Student: The target is the DOMON domain of tyramine beta-hydroxylase from Caenorhabditis elegans: TNVTVKWHTDYERQLVDFSIWFGASTPDVLFLGFSDFGDTNNSDVLMYYNSKKEIKDAYTNRDFKITSDLQQDFQLLRKRKDHIVVRRKLTTCDSRDYAFLPGTTQFYIAAS

The starting nanobody is: QVQLVESGGALVQPGGSLRLSCAASGFTSSLYIARWYRQAPGKEREWVAGIISGAGLTSYEDSVKGRFTISRDDARNTVYLQMNSLKPEDTAVYYCAKLDLTDSRGYYDYWGQGTQVTVSS

Backbone model:
């Protein structure tokens, strides 16, 4: 899978936009995780379900148990055949959400 | 109907090795999370290891890191736990759990019934 993630941070508005390009084929499901220092401890998870054009926020720790967030922190801004754009605040009010700091955040990507 | 069946549990001496298998039937997703747990008598079930299939990411509980390895063979629809340098405190019933990440209806784990590992001289 040739998924490419690029982001743009708007520090004045305290927002970050992620442009997620699917490459040659559109995945059925995209799993995108955000963590400090490359481990999954205290990680936000974004799930994108292509058939329904939906995103869901979730949370995981190093044990990989997935917990649905009650507060959805990601907003789907654009959905196209070849990419999506999602937005979130750099800091959220959800106590399980981790503050996004571009220089320390690692991505892990799984797609079907 | 999804079923998970663990196998490979045995009685082994300290320092020995075992490989546990978690074979799935009816589980067709290529995007999943698999985890191993264990439960010793009188104790709570504890997480041991996990793997995310698409990314190949693995994670381990501290007491098993460096000794245990989780792996997968998707052609056989099977997840493994290679356990080396076994200690008496590893004695437990080992359970596998799998979560189909393609199921948007919720994050429901499927569980096996467990396999007994006993480490004693």
């Amino acid at each position: 899978t040739n998924v490419t993630v690029k982001w743009h941070t708007d520090y004045e508005r305290q927002l970050v936009d992620f442009s997620i390009w699917f490459g040659a084929s559109t995945p059925d499901v995209l799993f995108l995780g955000f963590s400090d220092f490359g481990d999954t401890n205290n990680s936000d998870v974004l799930m994108y379900y292509n058939s329904k054009k939906e995103i869901k926020d979730a949370y995981t720790n190093r044990d990989f148990k997935i917990t649905s967030d009650l507060q959805q922190d990601f907003q789907l801004l654009r959905k196209r055949k070849d990419h999506i754009v999602v937005r979130r605040k750099l800091t959220t009010c959800d106590s399980r959400d981790y503050a996004f700091l571009p220089g320390t955040t690692q991505f892990y990507i799984a797609a079907s | 109907q999804v079923q998970l069946v663990e196998s490979g549990g045995a009685l082994v001496q300290p320092g020995g090795s075992l490989r546990l298998s978690c074979a799935a039937s009816g589980f067709t997703s290529s995007l999943y999370i698999a985890r191993w747990y264990r439960q010793a008598p009188g104790k709570e079930r504890e997480w041991v290891a996990g793997i995310i299939s698409g990314a190949g990411l693995t994670s381990y509980e501290d007491s098993v890191k460096g000794r245990f390895t989780i792996s997968r063979d998707d052609a056989r629809n099977t997840v493994y736990l290679q356990m080396n340098s076994l200690k008496p405190e590893d004695t437990a019933v080992y359970y596998c759990a799998k979560l189909d990440l393609t199921d948007s209806r919720g994050y429901y784990d499927y569980w096996g019934q467990g396999t007994q590992v006993t480490v004693s001289s």

How does it sit?

Tutor: The structures are computed, and each verdict reflects a predicted interface score rather than a measured affinity. Numbering is sequential along each chain, not an antibody scheme.

The binder covers a largely hydrophobic face of the target's strands. Its I33, R35, I52 and L57 surround target F64, while its I33, L99 and Y107 meet target I66. Binder I52 and L101 share target F31, and the framework makes polar contacts with target R62.

Student: The first round is Y107->L, replacing a CDR3 tyrosine that rests on target I66 and S68. What happens?

Tutor: The score is about level, so the parent sequence, the best so far, stays. Leucine meets target M47 and I66, suggesting the ring is dispensable.

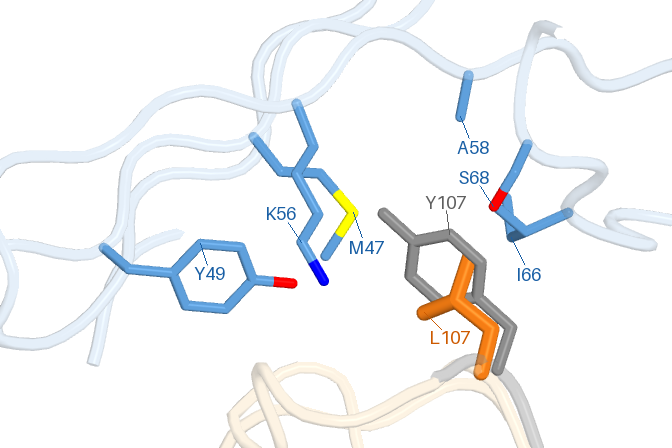
Y107->L, with the old side chain gray, the new one orange and target residues, including M47, I66 and S68, blue. Here and below, any dashes link polar atoms that lie close in one sampled model; some don't hold up in repeat predictions, and the text doesn't count them.

Student: And S30->K in CDR1, where serine grazes target S112?

Tutor: It makes no real difference. Lysine finds no lasting partner, which probably explains why.

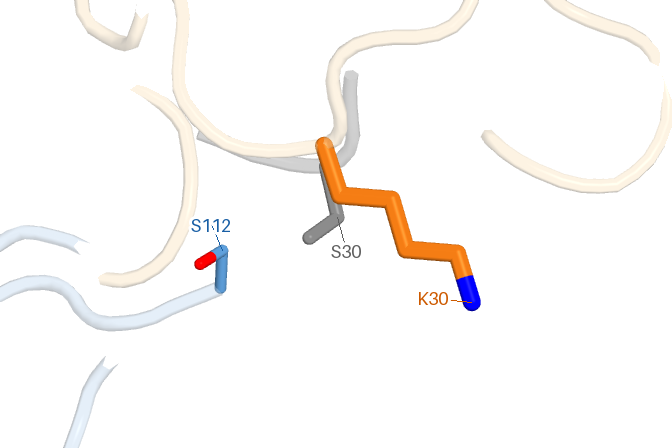
S30->K beside target S112.

Student: In CDR2, G50 lightly touches target F64. What about G50->N?

Tutor: It is predicted to destabilize the complex greatly. The binder can no longer be placed reliably, so there are no contacts to read; perhaps this spot lacks room for asparagine.

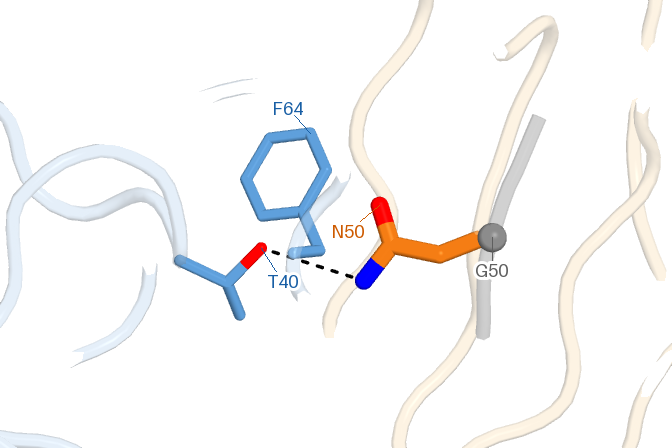
G50->N near target T40 and F64.

Student: Next come L57->R, S104->D and Y107->L together. On the target, the leucine touches F64 and Y108, the serine Y49 and K56, and the tyrosine I66 and S68.

Tutor: The trio is inferior by the score. R57 leaves target F64 for G38 and T40, D104 forms a salt bridge with target K52, and L107 adds target T67. Uncovering F64 may hurt, but this round isolates no replacement.

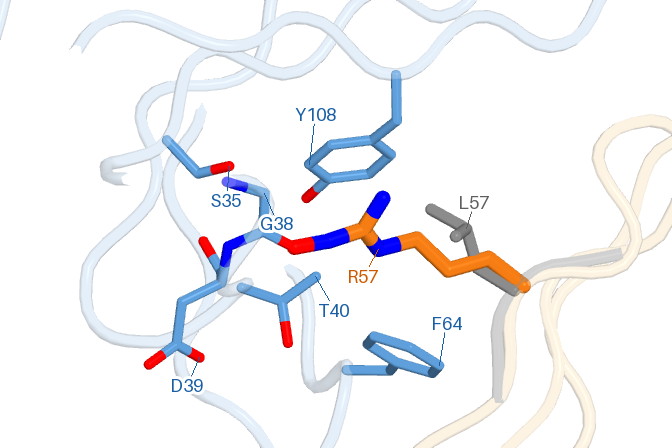
L57->R among target G38, T40, F64 and Y108.

Student: What does Y107->V do over target I66 and S68?

Tutor: The score hardly moves. Valine only brushes both, so close packing here seems optional.

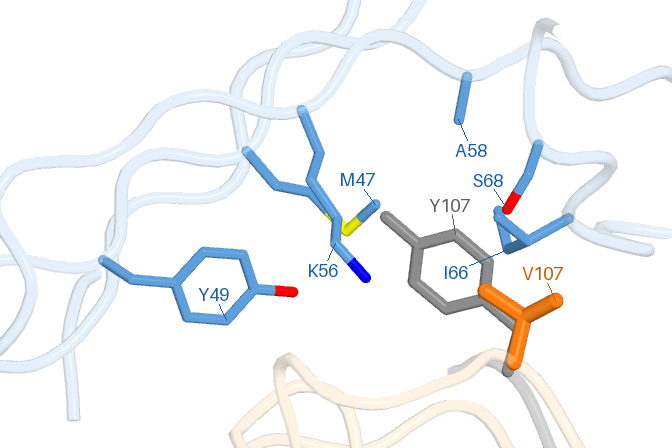
Y107->V near target I66 and S68.

Student: In CDR2, I52 lies against target F31, F64 and Y108. How does I52->L fare?

Tutor: It is predicted to stabilize the complex slightly and enters the parent sequence. Leucine keeps those aromatic partners and reaches target A110. Branching farther from the backbone probably suits this hydrophobic patch.

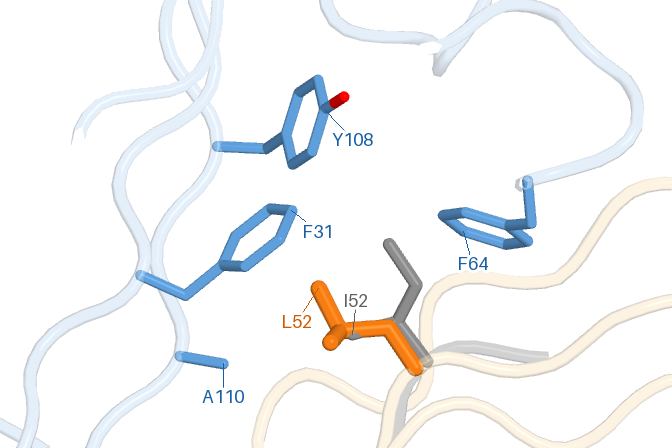
I52->L among target F31, F64, Y108 and A110.

Student: In CDR3, S104 now touches target Y49 and hydrogen-bonds to K52. What of S104->D alone?

Tutor: Slightly superior by the score, it is carried forward. Aspartate lies against target K52 and forms a salt bridge with it, while its backbone bonds to target K56. These contacts may outweigh the nearby negative charge of target E54.

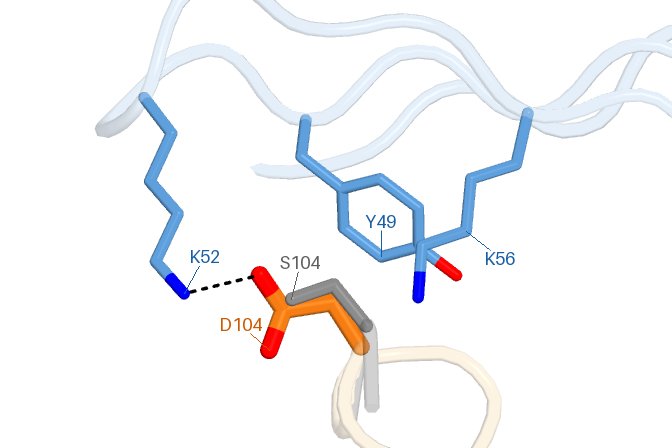
S104->D with target Y49, K52 and K56.

Student: And L57->R alone, in CDR2? Leucine currently contacts target D39, T40, F64 and Y108.

Tutor: That is predicted to destabilize the complex. Arginine bonds to the backbone of target G38, but both it and binder L52 lose target F64. The hydrogen bond apparently cannot repay the lost packing in this parent sequence.

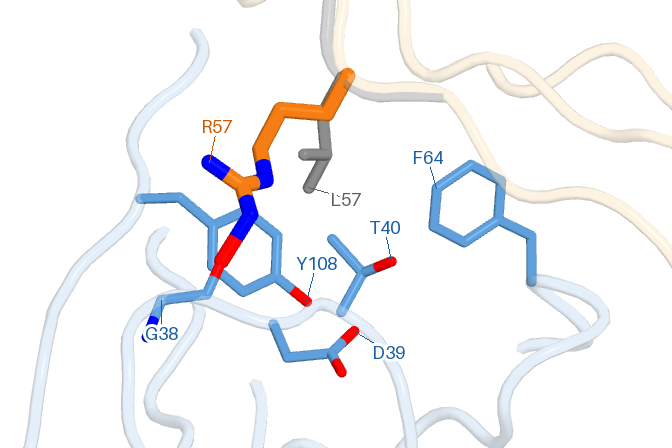
L57->R near target G38, D39, T40, F64 and Y108.

Student: What if L52->I restores isoleucine, where leucine meets target F31, F64, Y108 and A110?

Tutor: The reversal is inferior by the score. Isoleucine misses target Y108 and A110, supporting the idea that shape matters even between equally sized side chains.

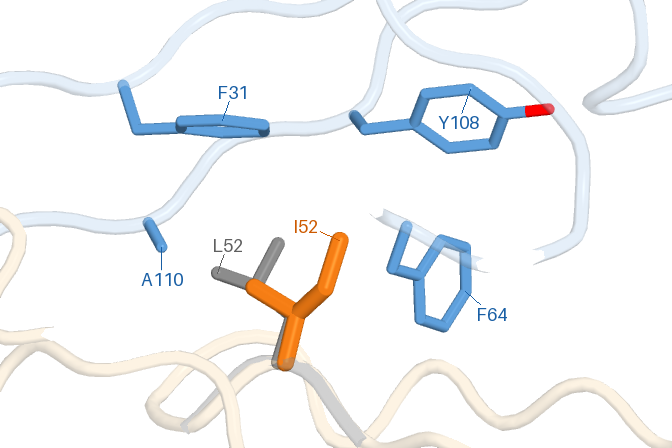
L52->I among target F31, F64, Y108 and A110.

Student: D104->W replaces the aspartate that touches target Y49 and pairs with K52. What follows?

Tutor: The two score alike, and aspartate stays. Tryptophan still lies against both residues and keeps the backbone bond to target K56, so those contacts may matter more than charge.

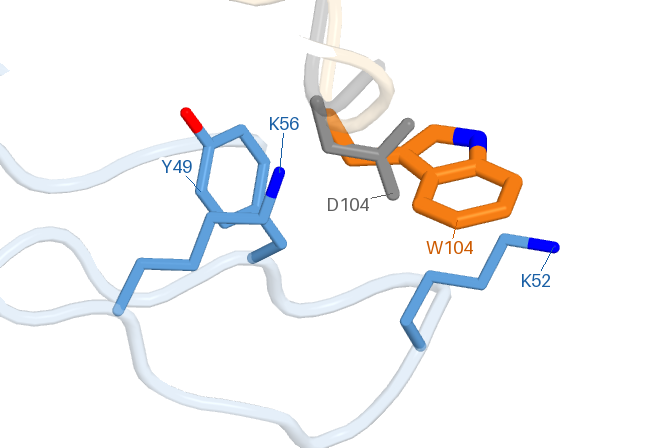
D104->W with target Y49, K52 and K56.

Student: Now S30->R, L57->R and L99->V arrive together. S30 grazes target S112, L57 covers target D39, T40, F64 and Y108, and L99 in CDR3 meets target I66.

Tutor: This combination is predicted to stabilize the complex and becomes the parent sequence. R30 has no steady partner, R57 bonds to target S35 while touching Y108, and V99 keeps target I66. The framework loses contacts with target R62, and binder S59 bonds to target N41 instead. Since L57->R alone was unfavorable, its effect seems to depend on context, though no single replacement can take the credit.

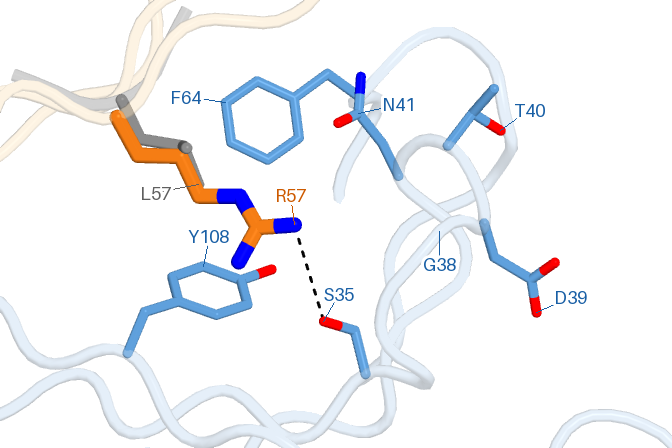
L57->R among target S35, N41, F64 and Y108.

Student: How about R30->S, A34->V and G106->P? The two CDR1 residues have no lasting target contact, and G106 in CDR3 skims target K56.

Tutor: The score is essentially unchanged. S30 and P106 only graze the target and V34 stays clear, so all three appear peripheral.

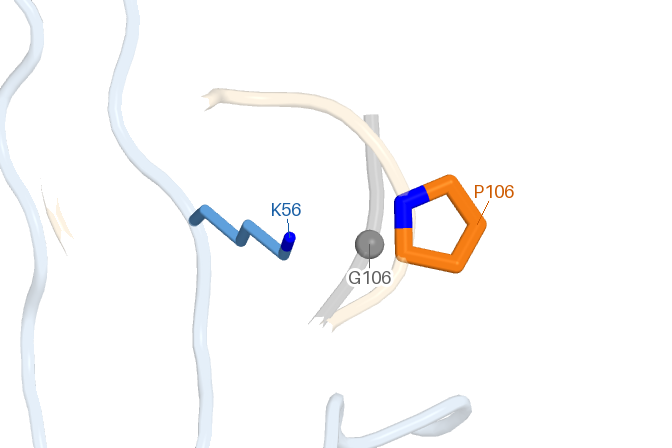
G106->P beside target K56.

Student: R57 bonds to target S35 and rests on Y108. What does R57->L do?

Tutor: By the score it is inferior, so arginine remains. Leucine regains target T40 and F64, but the S35 bond goes and binder L52 loses target Y108. Evidently, touching F64 from this position is not always an advantage.

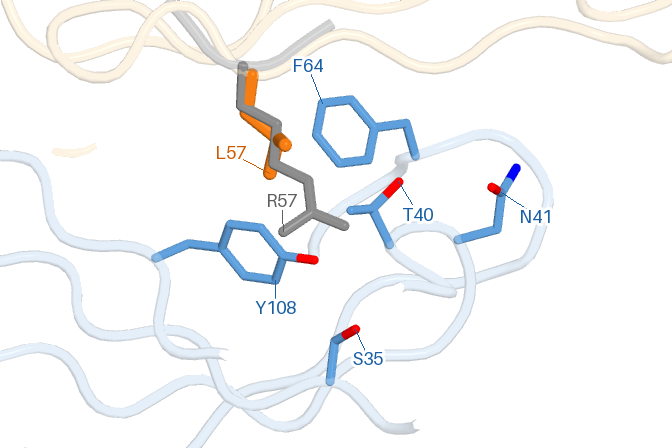
R57->L near target S35, T40, F64 and Y108.

Student: And A34->M, at a CDR1 position without a target partner?

Tutor: It is a near tie. Methionine also makes no steady contact, probably because this position faces away from the interface.

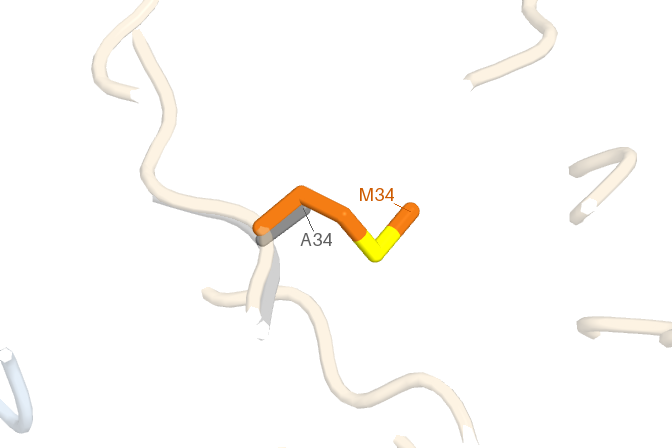
A34->M, with no target residue close enough to draw.

Student: R57->G removes the side chain that meets target S35 and Y108. How does that compare?

Tutor: It scores about the same. Glycine barely reaches the target, but binder T58 and S59 gain hydrogen bonds to target T40, which may compensate. Arginine's own contacts therefore look replaceable.

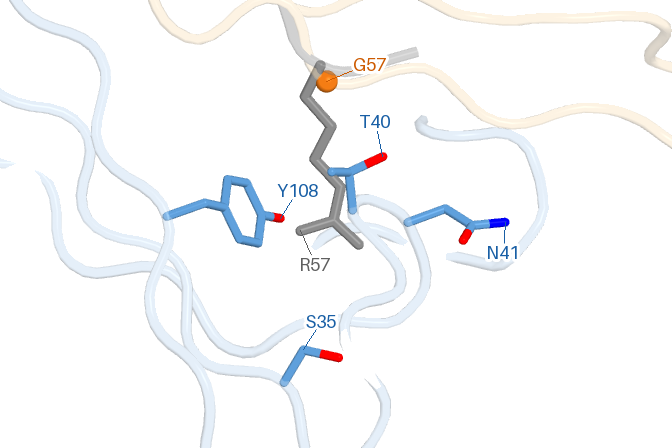
R57->G near target S35, T40, N41 and Y108.

Student: What about L52->M, where leucine sits against target F31, F64, Y108 and A110?

Tutor: Methionine is predicted to destabilize the complex. It keeps target F31 and Y108 but loses F64 and A110. As with isoleucine, hydrophobicity without leucine's shape seems insufficient.

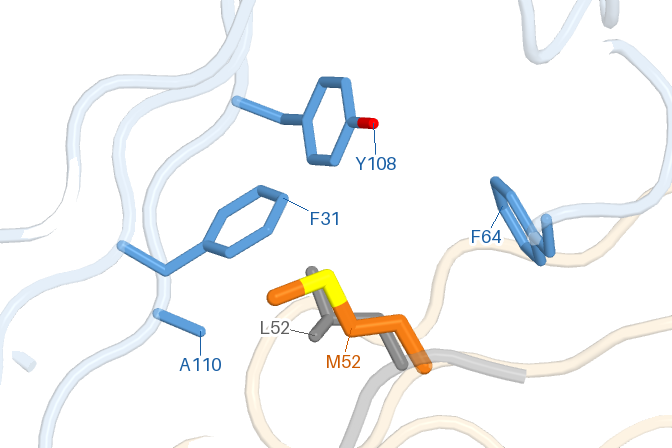
L52->M among target F31, F64, Y108 and A110.

Student: And R30->S alone, replacing an arginine with no lasting target contact?

Tutor: Neither is clearly superior by the score. Serine just brushes target S112, and the result suggests arginine contributes little here.

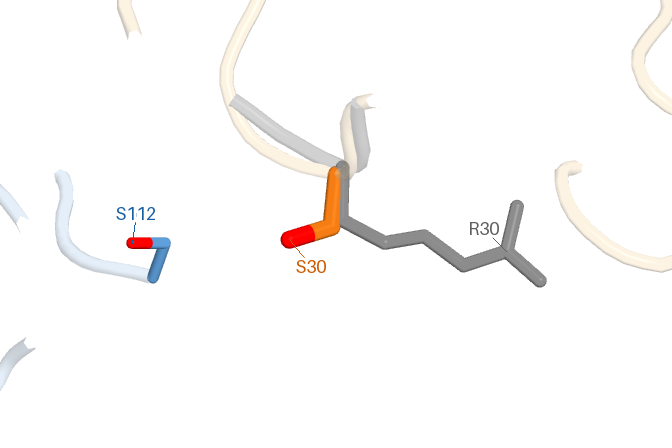
R30->S beside target S112.

Student: In CDR3, D103 makes glancing contact with target Y49. What does D103->Q bring?

Tutor: No appreciable change in score. Glutamine's backbone bonds to target Y49, an interaction that probably needs no particular side chain.

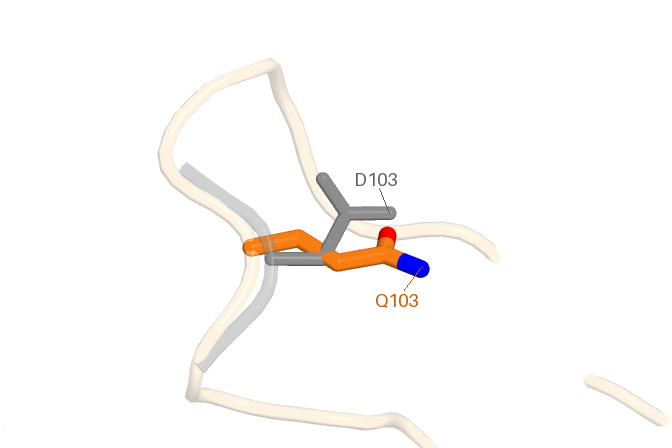
D103->Q, shown without target residues.

Student: And A55->I in CDR2, where alanine skims target I109 and A110?

Tutor: The score holds steady, and the parent sequence stays. Isoleucine settles against target I109, but that extra packing apparently adds little.

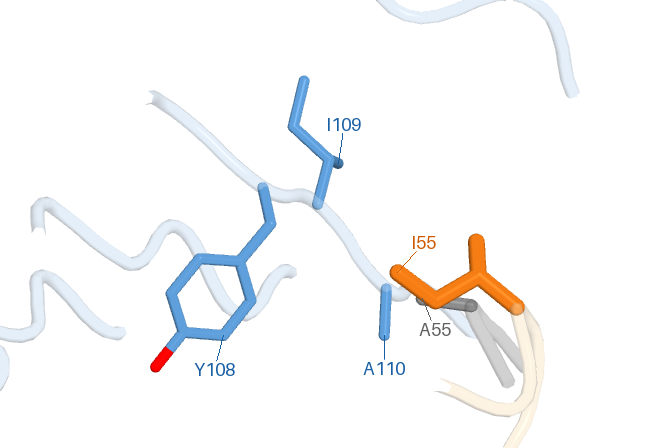
A55->I near target Y108, I109 and A110.

Student: Which design is best overall?

Tutor: The one carrying S30->R, I52->L, L57->R, L99->V and S104->D. It is far superior to the start by the score, and its interface is predicted with confidence.

Its sequence is: QVQLVESGGALVQPGGSLRLSCAASGFTSRLYIARWYRQAPGKEREWVAGILSGAGRTSYEDSVKGRFTISRDDARNTVYLQMNSLKPEDTAVYYCAKVDLTDDRGYYDYWGQGTQVTVSS

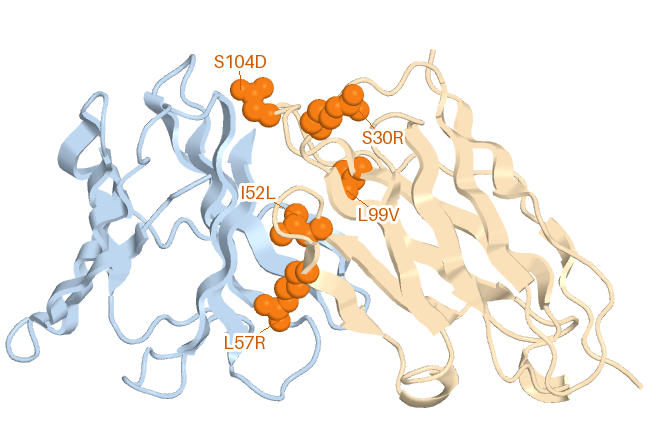
The whole final complex, with the target pale blue, the binder pale orange and side chains that differ from the start as orange spheres.

Student: What does this target want from a binder?

Tutor: The predictions favor hydrophobic cover for target F31, F64, I66, Y108 and A110. The clearest preference is leucine at binder position 52. Binder L31, I33, V99 and L101 supply further nonpolar packing, though none is tested alone. At binder position 104, aspartate and tryptophan both serve, each lying against target Y49 and K52 with a backbone bond to K56.

Binder position 57 depends on context: leucine beats arginine alongside S30 and L99, whereas with R30 and V99 arginine beats leucine and glycine does about as well as arginine. Binder positions 30, 34, 55, 103, 106 and 107 tolerate the replacements tried. The predictions favor avoiding isoleucine or methionine at 52 and, above all, asparagine in place of the binder's G50.